Antibody substitutions against the IS66 accessory protein TnpB

One glutamate, on a loop of the bacterial IS66 family insertion sequence element accessory protein TnpB, lies where the heavy-chain and light-chain loops of an antibody Fv meet. Nothing here is measured: the structures and all changes in binding are a model's predictions.

Target sequence: MLSPTAHVQIYIAVDAVDMRKGFDGLAAVVRQQLRREPMSGELFVFLNRHRDRVKILYWDRSGWVIFYKRLERGSFKLPARPEPGQRALQLDAAELALLLEGIDLADAKRRPRWVPGSRRGALDPRANA

Starting Fv: VH: EVQLQQSGPVLVKPGASVKISCKASGYTFTDDNMHWVRQSNGKSLEWIGRIYLGDGETSYKHNFKDKASLTVDKSSSTAYMELHSLTSEDSAVYYCARRAGLYWGQGTTLTVSS VL: QAVVTQESALTTSPGETVTLTCRSSTGAITPLNNANWVQEKPDHLFTGLIAGTIDRVPGVPARFSGSLIGDKAALTITGAQTEDEAIYFCALIYRRAWVFGGGTKLTVL

Structure prediction before any mutation:
């Protein structure tokens, strides 16, 4: 399970990426589209077009890491609705954890679908920052 | 095309509350944020907060958290800002804006005077 | 508490290129600050010019462009026109809150 420290900066790209991109392909997206350093130790989160797959690229001191998850049901949602022209959104660790849970059909009656944009205030402890 | 029509100018005494409306037309109301901004003392702009029109979720600039309350009525395509415990320092022109400032309402002048 | 700083006033002439800047008290401006530029003309007429640091709003004349220059966001008017005389505000996002600069009064003589 991916468990970033509270101090790690986490960014999710607004635009979908092709999940065939590996380490170098995703690092190029970070440099070119987000204008950040992919070897910084920050976490860079990418969704595919259908939003059923997530890749997280980061550099740990020992090498490149890609965390890759596919939801069997439902879809990943951006944690907030981006403003016009926004290319990435910043997350905290709690928001990343909520993103990664996705939708579980077995829990559909008992807990809400993970929908960061439509319920940000309820799911974001920092809405008034 | 897209228009944001705000309620008219308001003159009130200190301590009062006021509710400013912002009616949207010519566009889908519910899939956007509505931002509220004020302009006081000649030219300064201050962001007050925003409301997501789809579910009414709000966020506020810290210093406006107890001053402003944002709501939405989807059936009338109208967003509201209520301002509380008004003082002369709250005298300003208040704007609604959508699409991160792409479209602005015409402004509502608020005068707080004894 | 972030402070967004702009030139208080600039003067240019018709046909000249002028660049307005926007600086953050928290450090270098990046694409994550999502710099927006808004024009205020007389009678409180506000028009969005640039969203997302570089994206010209549809219908805005091509002479307006947004960029990052060094640590700052910039609005460049290439070939200024007399109708460009206005007040220009920069706004930056810090996480989920917008902060406006003090505005730059552009005079076109």
């Amino acid at each position: 399970m991916l468990s970033p420290t509270a101090h790690v900066q986490i960014y999710i790209a607004v635009d979908a990426v092709d999940m065939r991109k590996g380490f170098d392909g995703l690092a190029a997206v970070v440099r070119q589209q987000l204008r950040r350093e992919p070897m910084s130790g920050e976490l860079f989160v990418f969704l595919n077009r259908h939003r059923d797959r997530v890749k997280i690229l980061y550099w740990d001191r020992s090498g490149w890491v890609i965390f890759y998850k596919r939801l069997e049901r439902g879809s990943f949602k951006l944690p907030a609705r981006p403003e016009p022209g926004q290319r990435a959104l910043q997350l905290d660790a709690a928001e990343l954890a909520l993103l990664l849970e996705g939708i579980d059909l077995a829990d559909a009656k008992r807990r809400p679908r993970w929908v960061p944009g439509s319920r940000r205030g309820a799911l974001d402890p920092r809405a008034n920052a | 095309e897209v228009q944001l029509q705000q309620s008219g100018p308001v003159l009130v005494k200190p301590g009062a509350s006021v509710k400013i409306s912002c009616k949207a037309s010519g566009y889908t109301f519910t899939d956007d944020n509505m931002h509220w901004v004020r302009q006081s003392n000649g030219k300064s702009l201050e962001w007050i907060g925003r409301i997501y029109l789809g579910d009414g979720e709000t966020s506020y600039k810290h210093n406006f958290k107890d001053k402003a309350s944002l709501t939405v009525d989807k059936s009338s395509s109208t967003a509201y800002m209520e301002l509380h415990s008004l003082t002369s320092e709250d005298s300003a022109v208040y704007y609604c804006a959508r699409r991160a400032g792409l479209y602005w309402g015409q402004g509502t002048t608020l005068t707080v005077s004894s | 508490q972030a402070v967004v700083t702009q030139e208080s006033a600039l003067t240019t002439s018709p046909g000249e290129t002028v660049t307005l800047t926007c600086r953050s008290s928290t450090g270098a401006i990046t694409p994550l600050n999502n710099a927006n530029w808004v024009q205020e003309k007389p009678d409180h007429l506000f028009t969005g010019l640039i969203a997302g640091t570089i994206d010209r709003v549809p219908g805005v004349p091509a002479r307006f462009s947004g960029s990052l220059i060094g640590d700052k966001a910039a609005l460049t008017i290439t070939g200024a026109q007399t109708e460009d005389e206005a007040i220009y505000f920069c706004a930056l996002i810090y996480r989920r809150a917008w902060v406006f600069g003090g505005g730059t009064k552009l005079t076109v003589l």

Residues are numbered sequentially along each chain, without an antibody numbering scheme. That glutamate, target E83, hydrogen-bonds to heavy-chain H35 and touches heavy-chain A100 and light-chain I93 and W98. Each variant is built from and compared with the reference, the best design up to that point, which begins as the starting Fv.

Problem. A variant combines heavy-chain S to N at position 59 (CDR-H2) with light-chain R to Y at position 95 (CDR-L3). S59 has no steady target contact, while R95 forms salt bridges with target D92 and E95. Does this strengthen the predicted hold on the target?

Solution. No, predicted binding gets weaker, and the reference stays. The variant cannot be placed reliably on the target, and neither substitution can be singled out.

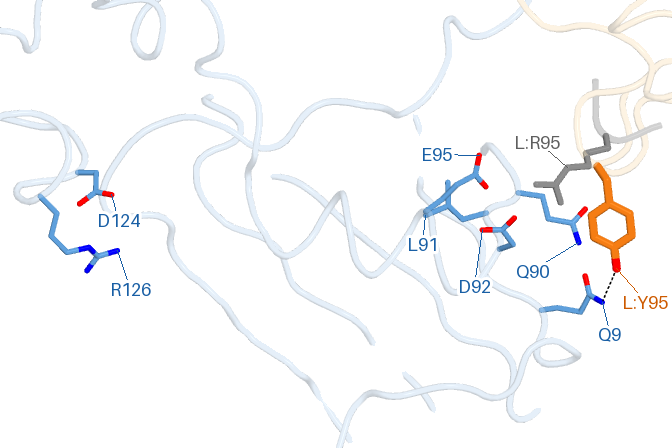
Light-chain R to Y at position 95 near target Q90, D92 and E95, with the old side chain gray, the new one orange and target residues blue. In every panel, a dashed line is a polar contact in that particular model; the discussion ignores those that don't recur across predictions.

Problem. Take heavy-chain R to Y at position 50 (CDR-H2) with light-chain N to Y at position 34 (CDR-L1). R50 lacks a steady contact, while N34 hydrogen-bonds to the backbone of target P84 and Q86. Is the modelled association less stable?

Solution. Yes, it is predicted to be less stable, and both are dropped. The pose is uncertain. Tyrosine may be too large to replace asparagine's backbone bonds, though either substitution could be responsible.

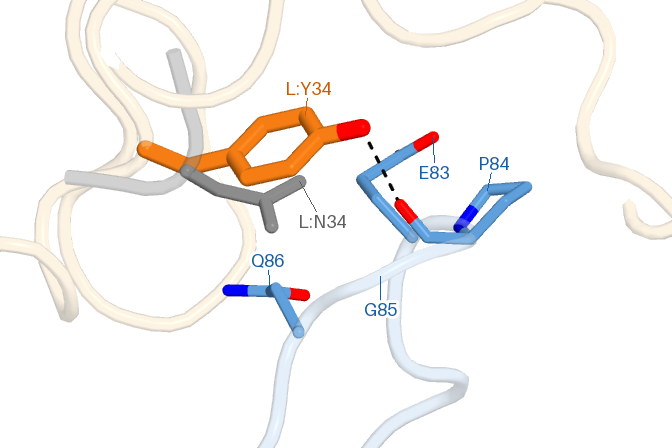
Light-chain N to Y at position 34, near target E83, P84, G85 and Q86.

Problem. Would heavy-chain S to G at position 59, where serine has no lasting target contact, be expected to mature affinity?

Solution. No, predicted affinity stays flat, so serine remains. The pose shifts, but glycine finds no steady partner either, suggesting that the serine side chain contributes little.

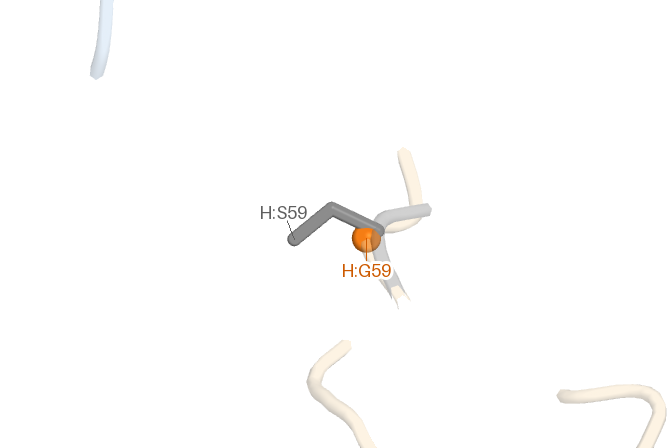
Heavy-chain S to G at position 59, with the old binder laid onto the new pose and no target residue close enough to draw.

Problem. Consider heavy-chain N to Y at position 33 (CDR-H1) with light-chain A to L at position 97 (CDR-L3). N33 only grazes target R81 and E83, and A97 has no steady contact. Is this variant predicted to bind more strongly?

Solution. Yes, it is predicted to bind more strongly and becomes the reference. Y33 lies against target R81 and E83 and hydrogen-bonds to the R81 backbone, while L97 gains no steady contact. Heavy-chain R50 and E57 gain salt bridges to target E83 and R81 respectively, although heavy-chain A100 leaves E83. Tyrosine's longer reach is a plausible cause, but the pair is not separated.

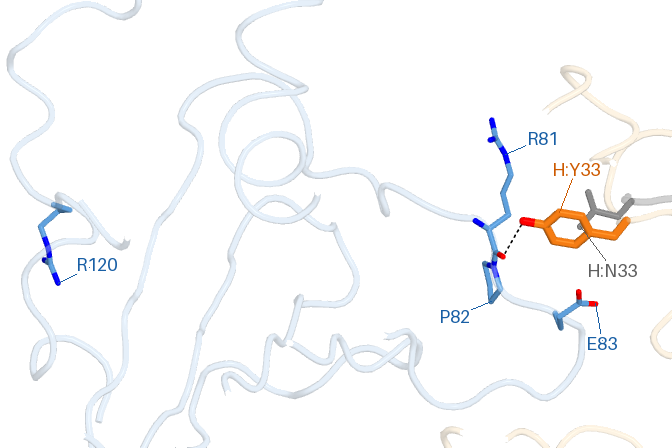
Heavy-chain N to Y at position 33, near target R81, P82 and E83.

Problem. Heavy-chain R50 now pairs with target E83, and heavy-chain Y52 (CDR-H2) rests against target R81. Do R to E at position 50 and Y to M at position 52 together improve predicted binding?

Solution. No, predicted binding is far worse, and the reference stands. No dependable pose emerges. Glutamate would put like charges together at target E83, and methionine removes the ring beside R81; either could hurt.

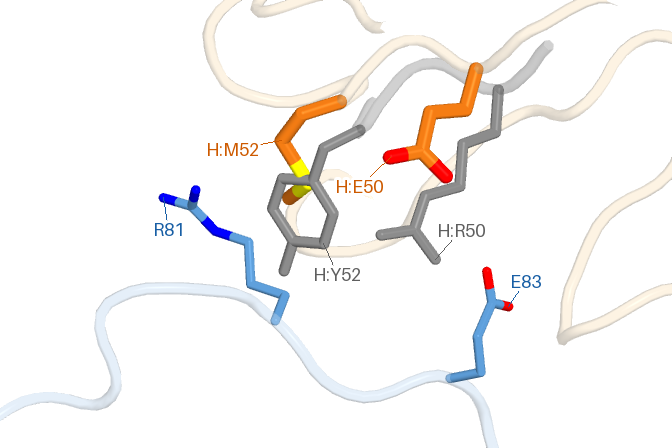
Heavy-chain R to E at position 50 and Y to M at position 52 near target R81 and E83, with the variant laid onto the earlier pose.

Problem. In the light chain, P31 (CDR-L1) touches target L34 and R35, while R95 touches target Q90 and pairs with D92 and E95. Is predicted affinity lost or gained with P to A at position 31 and R to K at position 95?

Solution. Neither: predicted affinity is about the same, and the reference is kept. A31 only brushes target L34 and R35, K95 grazes Q90 without salt bridges, and light-chain W98 loses a hydrogen bond to target E83. Those contacts seem to be worth less than they look.

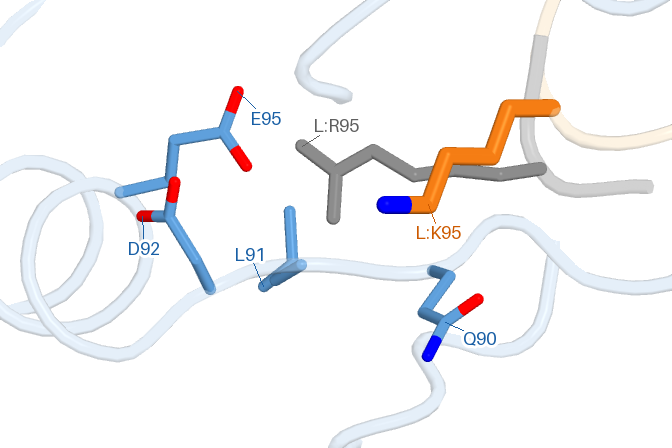
Light-chain R to K at position 95, near target Q90, L91, D92 and E95.

Problem. Combine heavy-chain Y to R at position 33 with light-chain L to Y at position 32 (CDR-L1). Y33 engages target R81 and E83, while L32 nestles against target Y11 and A88. Does the predicted hold strengthen?

Solution. No, predicted binding gets much weaker, and both are discarded. The placement is unreliable. Arginine might repel target R81, or tyrosine might crowd the space leucine occupies.

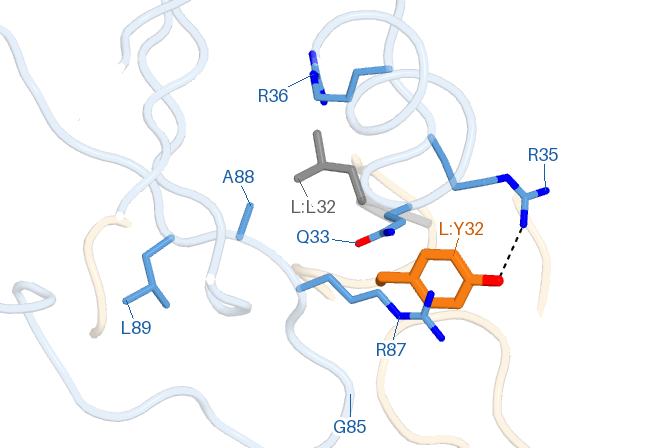
Light-chain L to Y at position 32, near target R35, R36, R87 and A88.

Problem. Heavy-chain A100 (CDR-H3) sits against target P84 in the reference. Does A to R at position 100 make the modelled association less stable?

Solution. Yes, predicted stability falls, so alanine stays. The pose is doubtful, but a long, charged side chain probably fits poorly where a methyl group meets a proline ring.

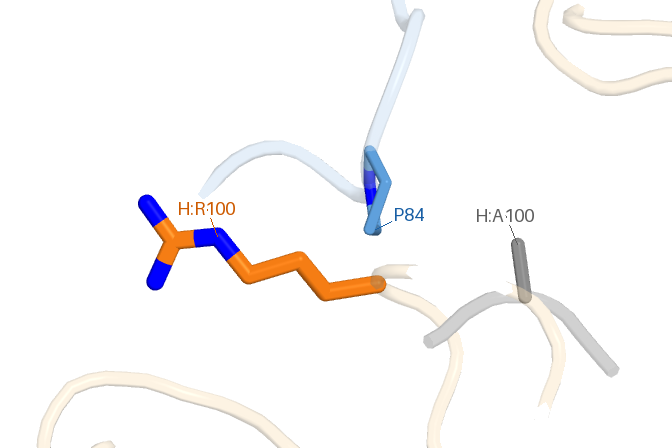
Heavy-chain A to R at position 100 near target P84, with the variant laid onto the earlier pose.

Problem. Light-chain R96 (CDR-L3) forms a salt bridge with target E95. Would R to F at position 96 be expected to mature affinity?

Solution. No, it erodes predicted affinity and is dropped. F96 merely skims target A80, while heavy-chain Y33 and light-chain N34 lose hydrogen bonds to the backbone of target R81 and Q86 respectively. A rigid, nonpolar ring may suit this partly polar spot poorly and unsettle the target loop.

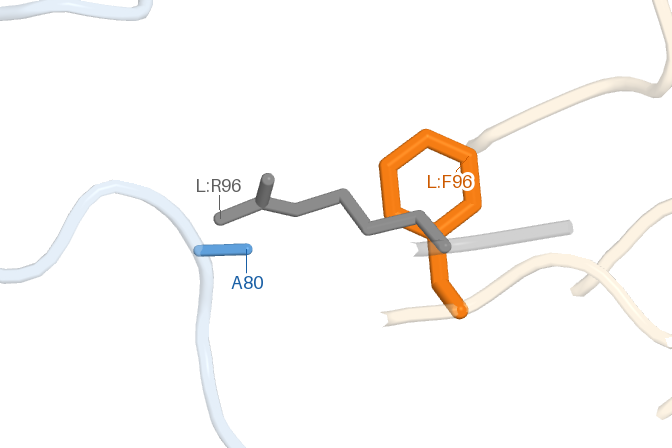
Light-chain R to F at position 96 near target A80, with the old binder laid onto the new pose.

Problem. Light-chain D55 (CDR-L2) makes a salt bridge with target R87. Is the variant with D to S at position 55 predicted to bind more strongly?

Solution. No, predicted binding is comparable, and aspartate remains. Serine has no steady contact, so the bridge seems to add little, perhaps because water satisfies both charges nearly as well.

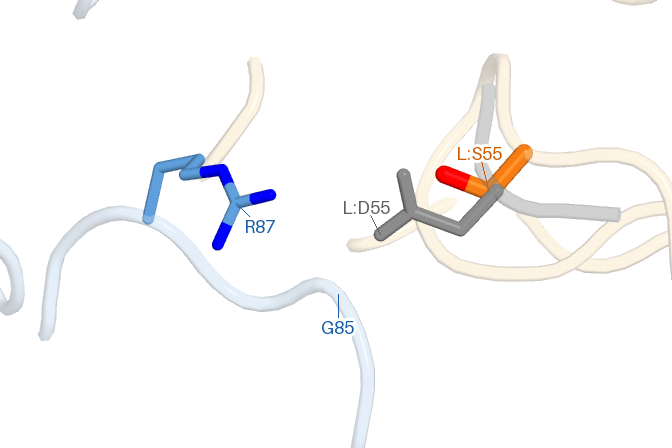
Light-chain D to S at position 55, near target G85 and R87.

Problem. Light-chain R95 touches target Q90 and pairs with D92 and E95. Does R to Y at position 95, on its own, improve predicted binding?

Solution. Yes, predicted binding goes up, and this variant becomes the reference. Y95 lies along target Q90 and L91, hydrogen-bonds to D92 and E95, and bonds to Q90 through its backbone. Heavy-chain E57 also gains a salt bridge to target K109. Tyrosine probably adds packing while still satisfying the acids. Its earlier setback may reflect the accompanying heavy-chain N59 or the different background.

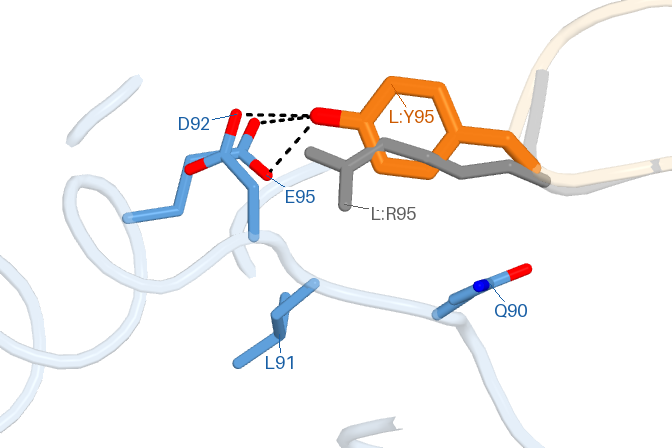
Light-chain R to Y at position 95 near target Q90, L91, D92 and E95, with the old binder laid onto the new pose.

Problem. Light-chain P31 now touches target R35 and R87, and light-chain L32 touches target Y11, R36 and A88. Is predicted affinity lost or gained with P to L at position 31 and L to V at position 32?

Solution. The predicted gain is large, and both enter the reference. L31 keeps proline's partners and adds target L34, including a backbone-to-backbone hydrogen bond. V32 also adds L34 to its partners. Light-chain T30 meets target R35, light-chain G52 bonds through its backbone to target R87, and heavy-chain A100 gains contact with target P84, though light-chain N34 loses its bond to P84. Replacing proline frees a backbone NH and valine may let the loop settle closer, but their shares are unknown.

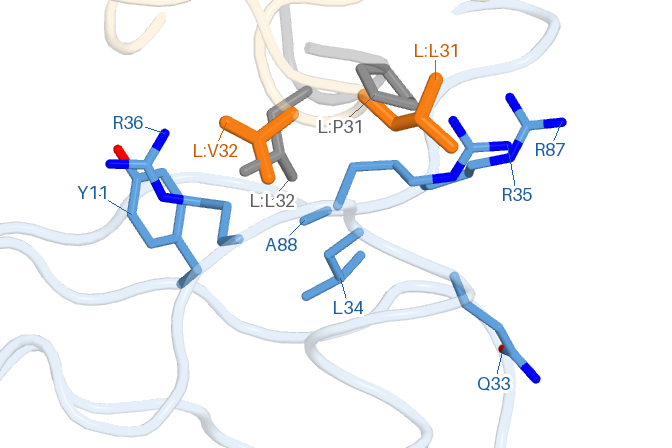
Light-chain P to L at position 31 and L to V at position 32, near target Y11, L34, R35, R36, R87 and A88.

Problem. Take heavy-chain Y to W at position 52 with light-chain R to Q at position 96. Y52 rests against target R81, while R96 touches target A80, bonds to the Q90 backbone and pairs with E95. Does the predicted hold strengthen?

Solution. No, predicted binding stays roughly where it was, as does the reference. W52 still meets target R81, and Q96 touches target A80 and L89. Light-chain Y95 trades its hydrogen bonds for a different one to target Q90 and packing against D92. The new contacts may offset the lost ones.

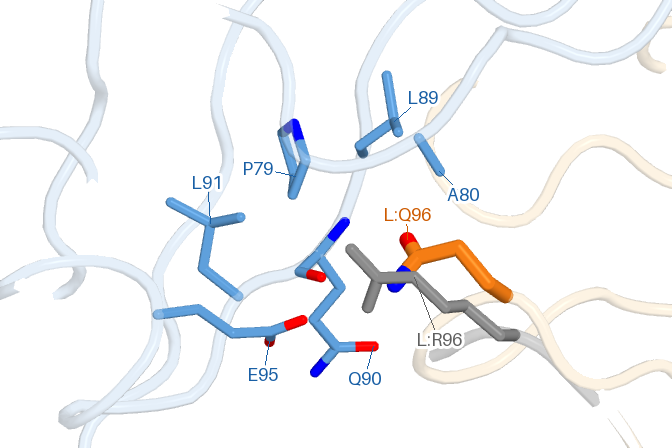
Light-chain R to Q at position 96, near target A80, L89, Q90 and E95.

Problem. Combine heavy-chain Y to F at position 33 with light-chain L to I at position 31. Y33 bonds to the backbone of target R81, while L31 bonds to that of target L34 and touches R35 and R87. Is the modelled association less stable?

Solution. Yes, it is predicted to be far less stable, and neither is kept. The pose shifts and both hydrogen bonds vanish. F33 still touches target R81 and E83, but I31 loses R87, and light-chain T30 and V32 and heavy-chain A100 each lose a contact. The missing hydroxyl, isoleucine's branching near the backbone, or both could be responsible.

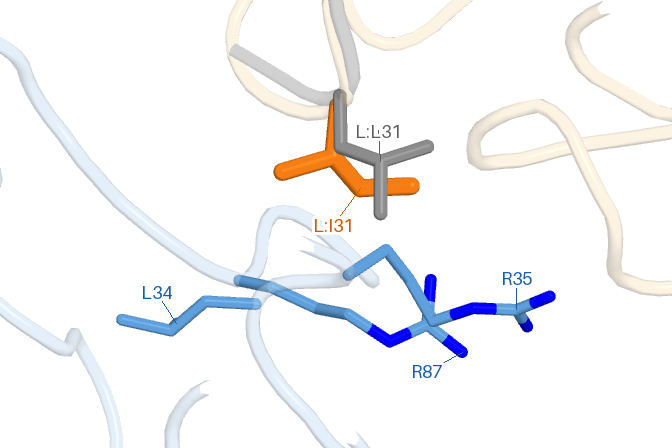
Light-chain L to I at position 31 near target L34, R35 and R87, with the old binder laid onto the new pose.

Problem. Light-chain L31 engages target L34, R35 and R87, while light-chain Y94 (CDR-L3) only grazes target Q90. Would L to Y at position 31 with Y to H at position 94 be expected to mature affinity?

Solution. No, predicted affinity erodes sharply, and the reference holds. Both new residues keep their predecessors' contacts. Light-chain D55 loses its bridge to target R87, and light-chain Y95 shifts its packing from target E95 to D92. These changes do not explain so large a fall.

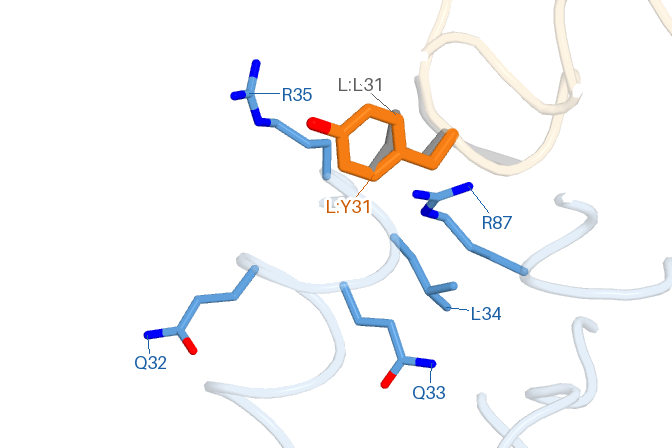
Light-chain L to Y at position 31, near target L34, R35 and R87.

Problem. Light-chain N34 touches target Q86 and hydrogen-bonds to its backbone. Is the variant with N to L at position 34 predicted to bind more strongly?

Solution. No, it is predicted to bind much more weakly, so asparagine stays. Leucine touches target E83 and Q86 but cannot make the hydrogen bond. Light-chain G52 and I54 lose target R87, and heavy-chain A100 loses target P84. The small amide probably pins the target loop in place.

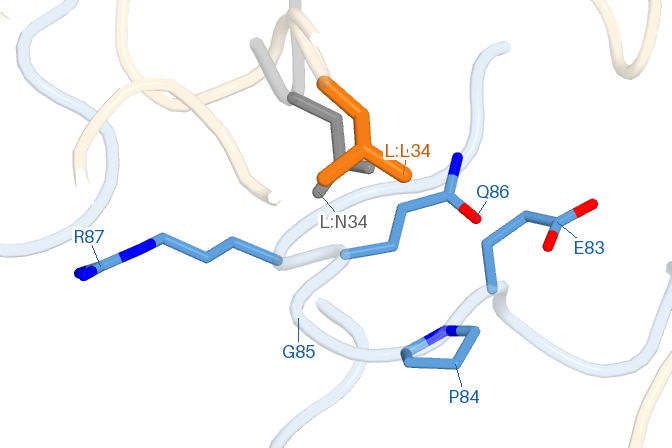
Light-chain N to L at position 34, near target E83, Q86 and R87.

Problem. Heavy-chain Y52 lies against target R81. Does Y to W at position 52, on its own, improve predicted binding?

Solution. No, predicted binding stays about the same, and tyrosine remains. Tryptophan keeps the R81 contact, while light-chain Y95 loses its hydrogen bond to target D92. Either aromatic ring seems to serve beside the arginine.

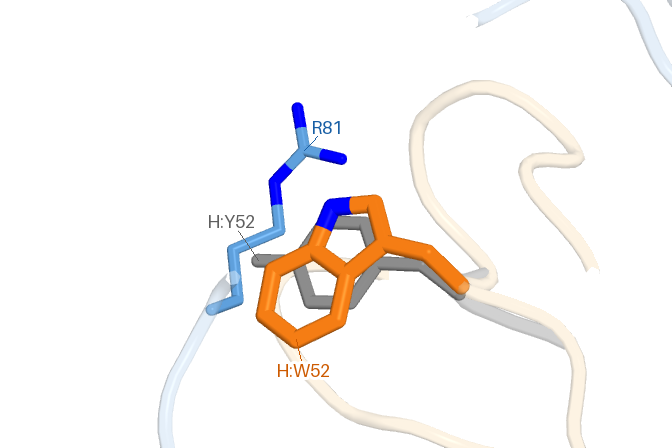
Heavy-chain Y to W at position 52 near target R81, with the old binder laid onto the new pose.

The best design overall is the last reference, carrying heavy-chain Y33 and light-chain L31, V32, Y95 and L97. It is predicted to bind far better than the start, and its interface is modelled with confidence.

Final Fv: VH: EVQLQQSGPVLVKPGASVKISCKASGYTFTDDYMHWVRQSNGKSLEWIGRIYLGDGETSYKHNFKDKASLTVDKSSSTAYMELHSLTSEDSAVYYCARRAGLYWGQGTTLTVSS VL: QAVVTQESALTTSPGETVTLTCRSSTGAITLVNNANWVQEKPDHLFTGLIAGTIDRVPGVPARFSGSLIGDKAALTITGAQTEDEAIYFCALIYYRLWVFGGGTKLTVL

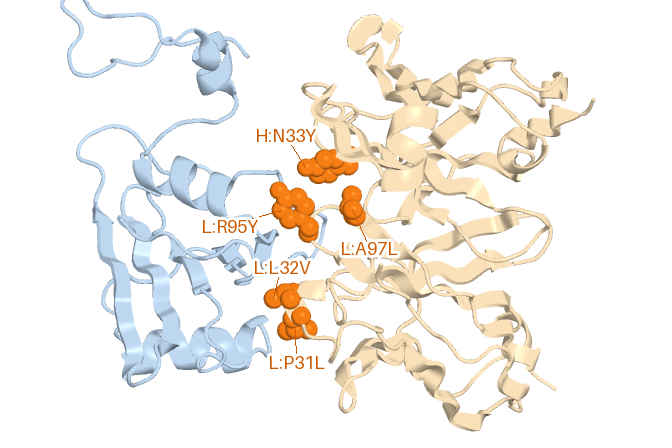
The whole final complex, with the target pale blue, the binder pale orange and side chains that differ from the start as orange spheres.

The predictions favor a binder that grips the target loop from R81 to R87 with packing and backbone hydrogen bonds. In the heavy chain, that means tyrosine at 33 and an aromatic ring at 52 beside target R81, H35 and R50 facing target E83, and a small residue at 100 against target P84. In the light chain, they favor asparagine at 34 for the target Q86 backbone, leucine and valine at 31 and 32 around target L34, and tyrosine at 95 spanning target Q90, L91, D92 and E95. Light-chain 96 appears to accept arginine or glutamine, and the salt bridge from light-chain D55 seems dispensable.

The predictions disfavor arginine at heavy-chain 100, leucine at light-chain 34 and phenylalanine at light-chain 96. Replacing heavy-chain Y33 or R50, or light-chain L31 or V32 with a bulky ring, also looks risky, although substitutions at those positions are seen only in pairs.